Mutations in a nanobody designed against Acinetobacter exodeoxyribonuclease VII large subunit

Target, from the large subunit of Acinetobacter exodeoxyribonuclease VII: MSDPQLSLSEYLGTVQEVIRLTFDEPVWVRAEIRNLNVKGGHYYLELAEKDADTDKVIASCKATIWKFSASKIVLKFERETGIELASDLNVLIKIRARFDPQYGFSVNIEEIDSSFTLGEIAKRYQQIVERLTQEGLIHKNKLLPTPFDIQNVLVIAPQNAAGLGDFKKDADALERNRVCHFVYQSATFQGNTAAVSLMESVP

Starting nanobody (the binder): QVQLQESGGGLVQPGGSLRLSCAASGSSISGLDVGWYRQAPGKQREPVAISQSPDELLYAEPVKGRFTISRDNAQNKVYLQMNSLKPEDTAVYYCWLGIPGSIDDSWGQGTQVTVSS

The two are predicted to dock like this:
Amino acid sequence: MSDPQLSLSEYLGTVQEVIRLTFDEPVWVRAEIRNLNVKGGHYYLELAEKDADTDKVIASCKATIWKFSASKIVLKFERETGIELASDLNVLIKIRARFDPQYGFSVNIEEIDSSFTLGEIAKRYQQIVERLTQEGLIHKNKLLPTPFDIQNVLVIAPQNAAGLGDFKKDADALERNRVCHFVYQSATFQGNTAAVSLMESVP
Amino acid sequence: QVQLQESGGGLVQPGGSLRLSCAASGSSISGLDVGWYRQAPGKQREPVAISQSPDELLYAEPVKGRFTISRDNAQNKVYLQMNSLKPEDTAVYYCWLGIPGSIDDSWGQGTQVTVSS
């Protein structure tokens, strides 16, 4: 009696078939773009998911948009959002699983939901404004940006204000994604006179 | 390294048909994406038809309904059946192979298709 034997390619061929049959329809997935390279008009991405509480990477995979599809997928995204497809964006993407016994697992991106990315950027902007308001560093008003426009945000704070470092991390991410531009200006704060000082500092 | 060799090009009258063939070596095409591009004189190379595994076929608008891409994974070949050919289809046709998840693709040397009276 002999136990059945498979070559490595025969074994991985069965894995390929299981993946093909199980993932026979594309699926919408949320992910962050960790890396993006364009070569010959083809887009090569690394996708990741971070734990919401710990910010640690808990999933990742490679993704591809072929040139044939890129003008429809990528140009549509960029036109609708006003943002270049790039690393550090949160995206909602329609993906199809791919597996090859020689080259491994990846996904093809068939569609990108532009509204999701715009919503994520707006949410982060609002979180920054709320943090600045809580810390007395910004007077919140109706200067929120319209879609596709770069906005200028004037941050008025005393030198070495507590929490400004954490704010700057989030603000730099927004500037990298061209959501807005931050201008920092020093001002004097004295208890209940902070509002008056902020008005005198605003050009 | 994957190598691609096209054949089946030639001169044909408008309304005629041609069948292009592309033989691949160096890797199985079964899990890979394959297709055809073309380049007319003075123009950029443009996609014509792509066969994406598992069974997704994509066609450029000018060729929909006239061209059919197919593949034979057992023989490691890709085909382009071109019907109702027009002078506008005159170009060098290139076989293309893409490796999903890899920053690499492969091209054949090209085969000339000329549609003329």

Residues are numbered sequentially along each chain, without an antibody numbering scheme. The site lies mainly on target strands carrying N37, K39, H42, Y44, T64, R96, R98, D100, Y103, S106, N108 and E110, together with the loop residues W66 and Q102 and the helical residues Q16, F68 and S69. All structures and binding effects described here are computed, and none has been measured experimentally. Each round is compared with the parent sequence, the best design up to that point.

Round 1. The P100G variant is predicted to bind the target far more weakly. In the parent, this CDR3 proline rests against target W66 and R98 and makes a backbone hydrogen bond with target S106. The variant yields no reliable model of the complex. Glycine removes the ring and frees the backbone, so both nonpolar contact and loop rigidity are probably lost. The mutation is discarded.

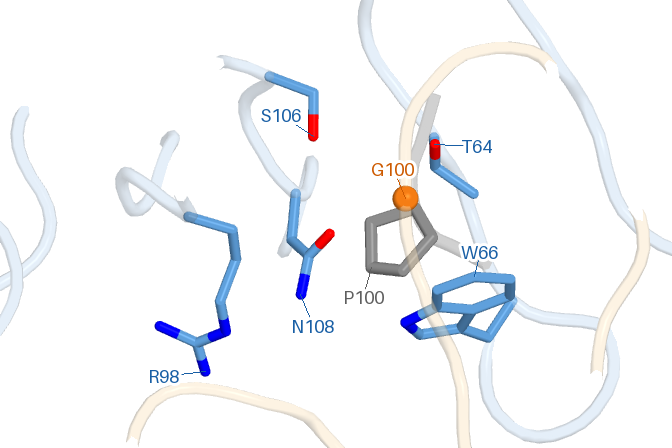
P100G near target W66, R98 and S106, with the old side chain in gray, the new one in orange and target residues in blue. In every panel, a dashed line is a polar contact in that particular model; the text counts only contacts that most of the models share.

Round 2. For G31V, the computed verdict is much worse binding. Binder G31, in CDR1, forms a backbone hydrogen bond with target R98, and with valine the binder cannot be placed with confidence. Glycine can adopt backbone angles that are unfavorable for other residues, especially β-branched ones, and the loop may depend on this. The parent is unchanged.

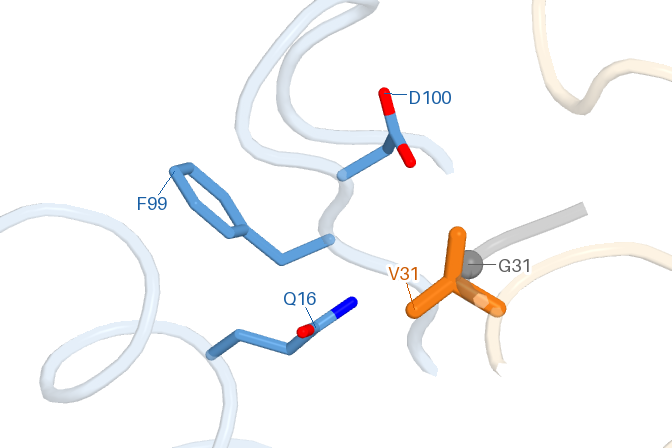
G31V with target Q16, F99 and D100.

Round 3. Predicted affinity following I50S+I103K increases relative to the parent. In CDR2, serine keeps the isoleucine's contact with target F68. In CDR3, lysine still lies against target N37 and Y44 and adds a backbone hydrogen bond with target K39. Its long aliphatic stem can plausibly replace isoleucine while its charged tip stays solvated, although the gain cannot be assigned to either mutation alone. Both enter the parent sequence.

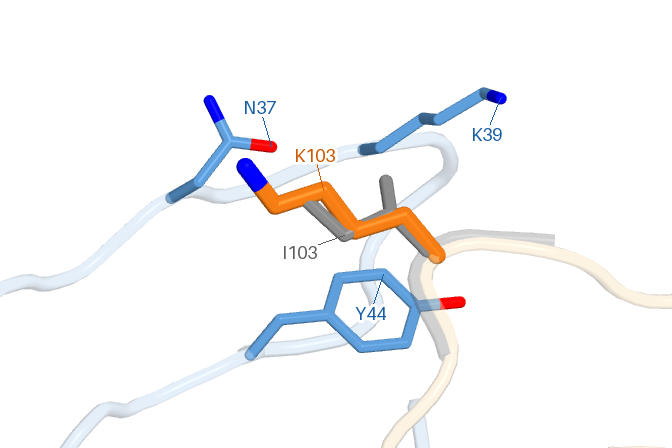
I103K with target N37, K39 and Y44.

Round 4. The calculations suggest that D33G+S53R+Y59W greatly weakens binding. Binder D33, in CDR1, forms a salt bridge with target R98 and hydrogen bonds with target W66 and N108. In CDR2, S53 only grazes target R96 and R98, and Y59 only grazes target F68. No credible complex emerges for the variant. Removing the carboxylate while bringing an arginine toward the target's arginines is a likely cause, but the effects are not separated. None is retained.

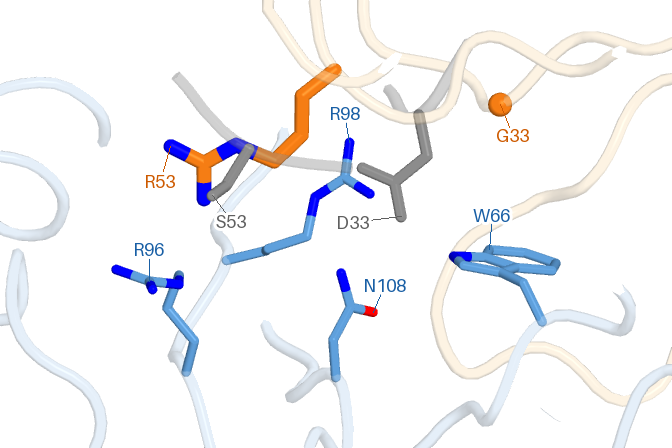
D33G and S53R with target W66, R96, R98 and N108.

Round 5. S30M+P54G+S102N is expected to leave binding about as it is. All three binder positions are peripheral in the parent. M30 now reaches target R20, G54 sits marginally near target R96, and N102 meets target Y103. The binder shifts, gaining a salt bridge from its E56 to target K72 and CDR3 contacts with target D100, while its S27 loses target Q102 and its L32 loses target D100 and Y103. These changes seem to cancel, and the parent stands.

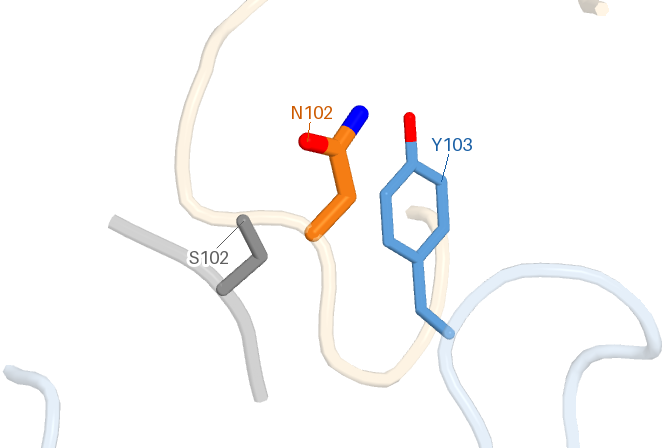
S102N with target Y103.

Round 6. Overall, the Q52R+K103L variant is predicted to bind far more weakly. Binder Q52, in CDR2, lies against target W66 and has a backbone hydrogen bond with target R98, while binder K103 engages target N37, K39 and Y44. The variant has no trustworthy binding pose. Leucine resembles the isoleucine tolerated earlier at 103, so suspicion falls on a bulky cation near target R98, though this is not tested alone. Both mutations are dropped.

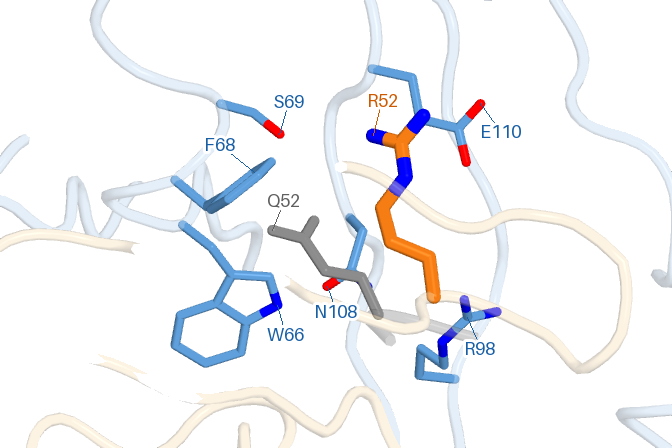
Q52R with target W66, F68, S69, R98, N108 and E110.

Round 7. For S102E, the prediction is no appreciable difference. The CDR3 serine scarcely reaches target Y44, whereas glutamate hydrogen-bonds to target N37 and lies along target K39 and Y44. Binder S27 and P100 gain contact with target Y103. However, the hydrogen bonds from binder S27 to target Q102 and binder G31 to target R98 disappear, as does the contact of binder P100 with target W66. The local gain appears to be offset, and S102 is kept.

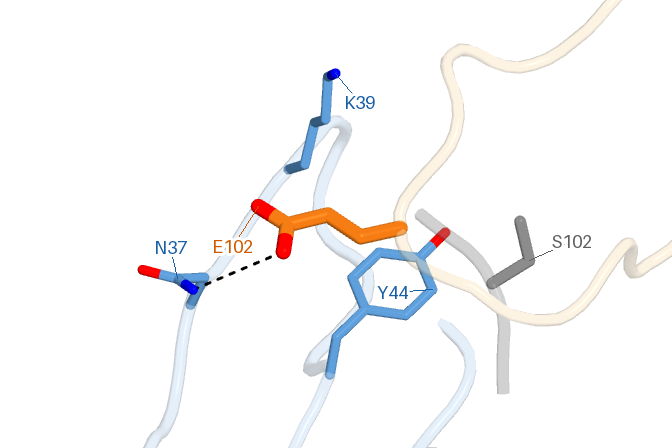
S102E with target N37, K39 and Y44.

Round 8. Modelled affinity following P54Y+S102E decreases relative to the parent. The CDR2 proline hardly contacts target R20, but tyrosine fits among target R20, F23, D24 and R96 and hydrogen-bonds to the backbone of target F23 and A97. Binder E102 again engages target N37, K39 and Y44, and the framework gains contacts with target K67 and F68. Binder S27, Q52 and P100 lose interactions with target Q102, R98 and W66, respectively. Since S102E alone is neutral, the tyrosine or the pairing is implicated, perhaps because the large ring displaces more useful contacts. Neither is adopted.

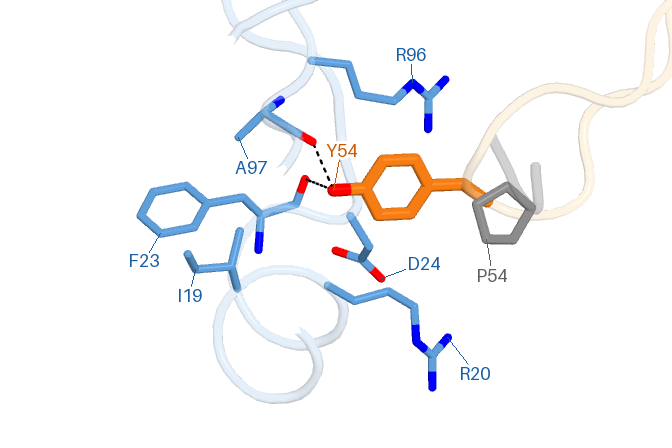
P54Y with target R20, F23, D24, R96 and A97.

Round 9. The models indicate that G31W weakens binding. Tryptophan contacts target Q16 and R20 and hydrogen-bonds to Q16, but the glycine's backbone bond with target R98 is gone. Binder L32 also loses target D100, and binder P100 its bond with target S106, while framework Y37 gains target K67. Tryptophan is less damaging than the smaller valine, which points to backbone geometry more than simple crowding. G31 stays.

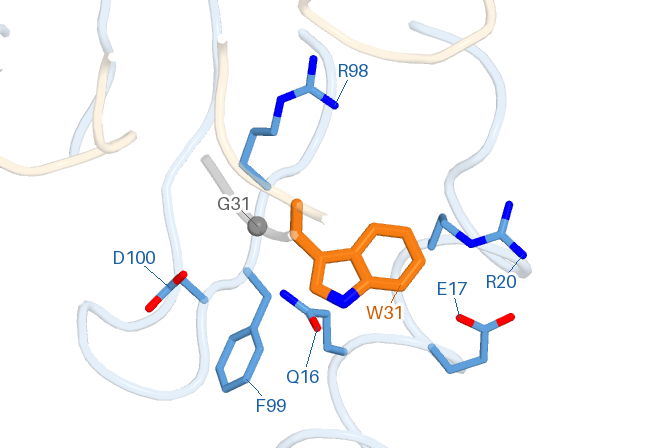
G31W with target Q16, R20, R98 and D100.

Round 10. S50M+K103W is expected to weaken binding. Binder M50 extends from target F68 to W66. Binder W103 keeps target N37 and Y44 and adds E46, but lacks the lysine's backbone bond with target K39. Binder G101 gains a backbone bond with target K62, and binder Q52 loses its own with target R98. The added bulk may disturb polar contacts worth more than the extra packing, with either mutation possibly responsible. The parent is retained.

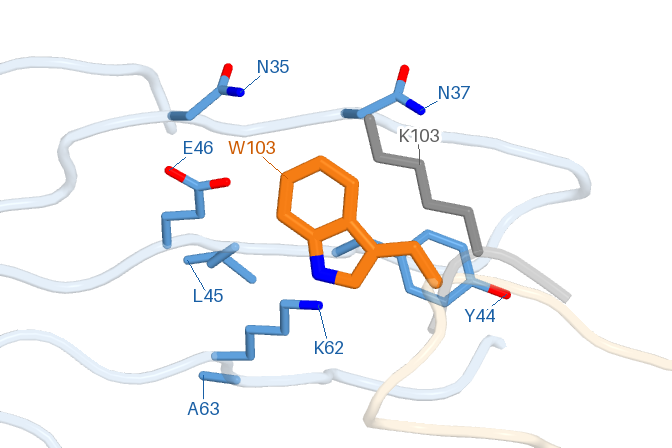
K103W with target N37, Y44, E46 and K62.

Round 11. The D105E variant is predicted to bind the target more strongly. Both acids at this CDR3 position hydrogen-bond to target H42, so the contacts do not explain the gain. The additional methylene may let the carboxylate reach the histidine with less strain. D105E joins the parent sequence.

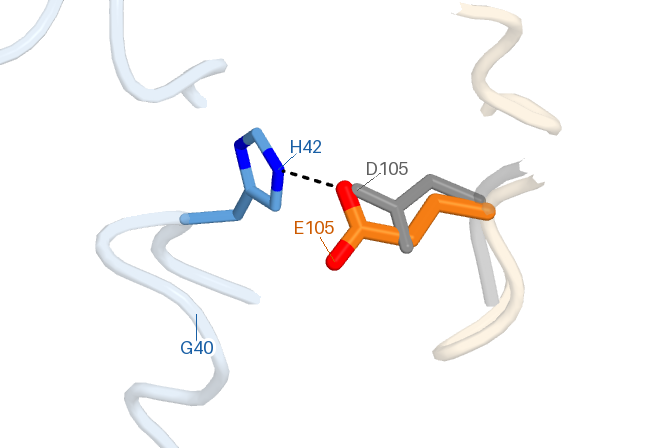
D105E with target G40 and H42.

Round 12. For S28P, the computed verdict is essentially no change. Serine and proline are both at the margin of contact with target D100. This CDR1 position apparently tolerates a constrained backbone without benefiting from it. The mutation is not carried forward.

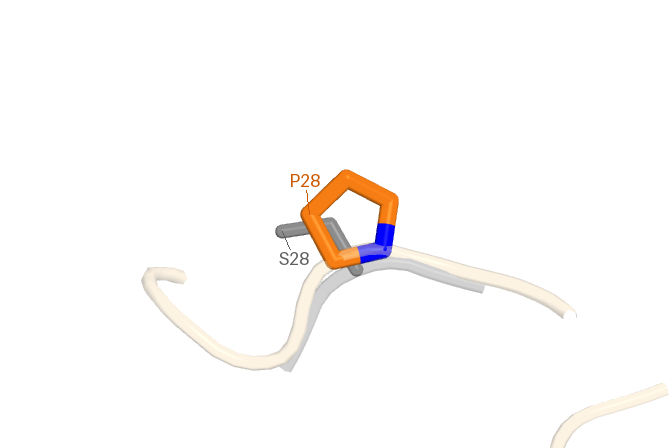
S28P, with no target residue near enough to be drawn.

Round 13. Predicted affinity following S30R+Q52E+E56V increases relative to the parent. Binder R30 makes fuller contact with target Q16 than serine does. Binder E52 preserves the glutamine's interactions with target W66, S69 and R98, losing the backbone bond with N108. Binder E56 lies against the like-charged target E110, whereas V56 rests on target R96. Relief of that repulsion and an acid near target R98 are both plausible contributors, but neither is isolated. All three mutations enter the parent sequence.

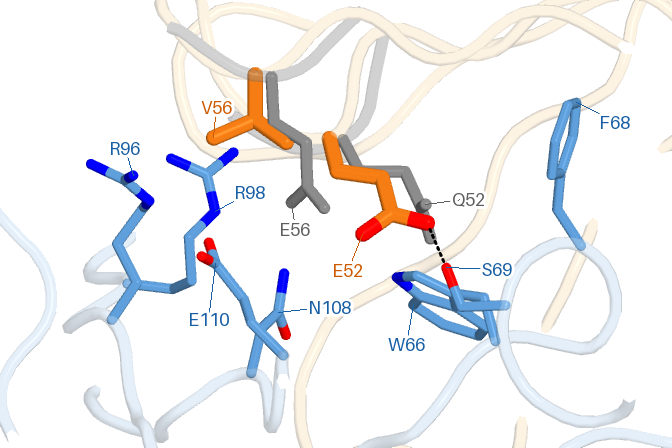
Q52E and E56V with target W66, S69, R96, R98 and E110.

Round 14. The calculations suggest that P100D greatly weakens binding. Aspartate retains contact with target W66, hydrogen-bonds to target W66 and N108, and forms a salt bridge with target R98. Binder G101 exchanges a backbone bond with target S106 for one with K62. Binder D33 already serves the aspartate's partners, so a second, partly buried acid may cost more than it returns. Together with P100G, this suggests that the rigid, nonpolar ring matters. Proline is kept.

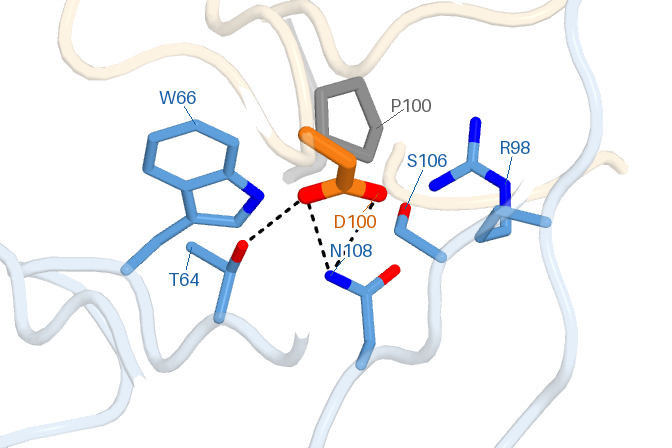
P100D with target W66, R98, S106 and N108.

Round 15. Y59S is expected to leave binding roughly as it is. Neither side chain at this CDR2 position does more than brush target F68, so the aromatic ring seems dispensable for the interface. New contacts of binder S53 with target R98 and binder A60 with target F68 bring no evident benefit. The parent stands.

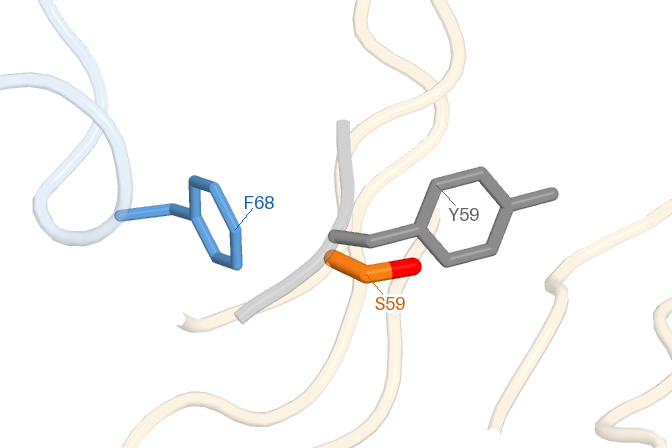
Y59S with target F68.

Round 16. Taken as a whole, the G31V+G98R+K103R variant is predicted to bind far more weakly, and no dependable complex is obtained. In the parent, binder G31 bonds with target R98, binder G98 in CDR3 lies just within reach of target W66, and binder K103 engages target N37, K39 and Y44. G31V alone has a similar effect in round 2 and could account for the result, so little can be inferred about either arginine. All are discarded.

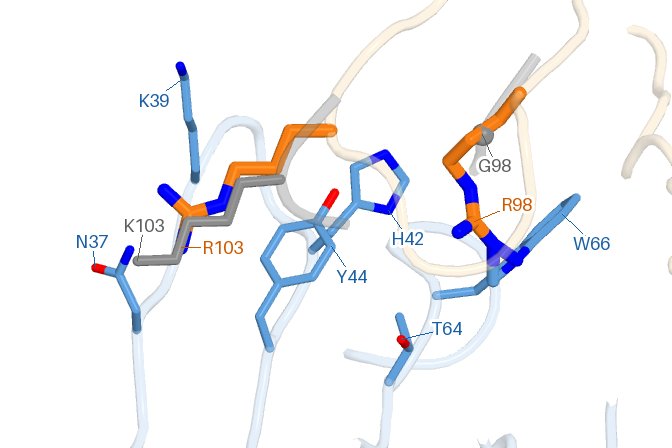
K103R and G98R with target N37, K39, H42, Y44 and W66.

Round 17. For S28E+W96L, the prediction is much worse binding. Binder S28 is only marginally near target D100, while W96 in CDR3 lies against the rings of target H42 and W66. The variant cannot be positioned reliably. Because position 28 tolerates proline, loss of the broad indole surface is the likelier cause, although repulsion between the new glutamate and target D100 is not excluded. Neither mutation is kept.

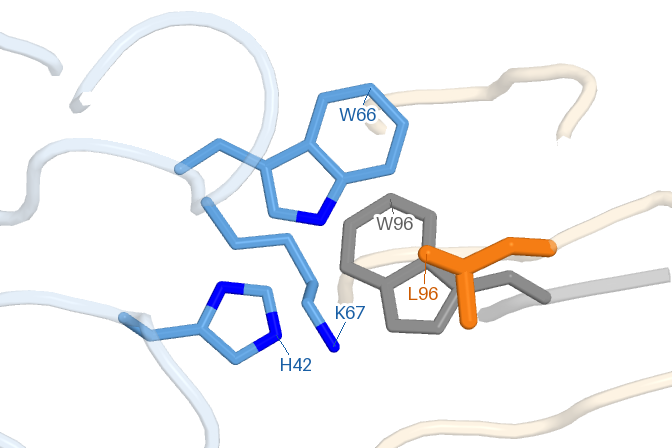
W96L with target H42, W66 and K67.

The best design carries S30R+I50S+Q52E+E56V+I103K+D105E. It is predicted to bind far better than the starting nanobody, with a confidently modelled interface.

Final sequence: QVQLQESGGGLVQPGGSLRLSCAASGSSIRGLDVGWYRQAPGKQREPVASSESPDVLLYAEPVKGRFTISRDNAQNKVYLQMNSLKPEDTAVYYCWLGIPGSKDESWGQGTQVTVSS

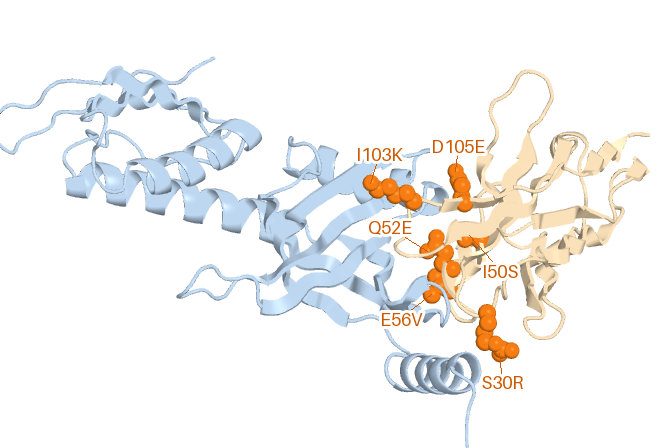
The final complex, with the target in pale blue, the binder in pale orange and side chains that differ from the start as orange spheres.

The predictions favor a binder built around target W66 and R98. They favor the ring of binder P100 against both residues and glycine at binder position 31, each supported by single mutations. Combined mutations also point to an acid at binder position 33 for target R98, W66 and N108, and a large aromatic at binder position 96 for target H42 and W66.

Around this center, glutamate is preferred to aspartate at binder position 105, opposite target H42. The other favored binder residues arrive in groups: a small S50 beside target F68, a long K103 along target N37 and Y44, R30 against target Q16, an acidic E52 near target R98, and an uncharged V56 in place of an acid beside target E110. Binder positions 28, 59 and 102 tolerate some substitution without gain.

The predictions argue against replacing binder G31 or P100 and, less directly, against new positive charge facing target R96 and R98 or large aromatics at binder positions 54 and 103. Additional contacts, even a salt bridge, do not by themselves improve predicted binding, particularly when existing interactions are lost in exchange.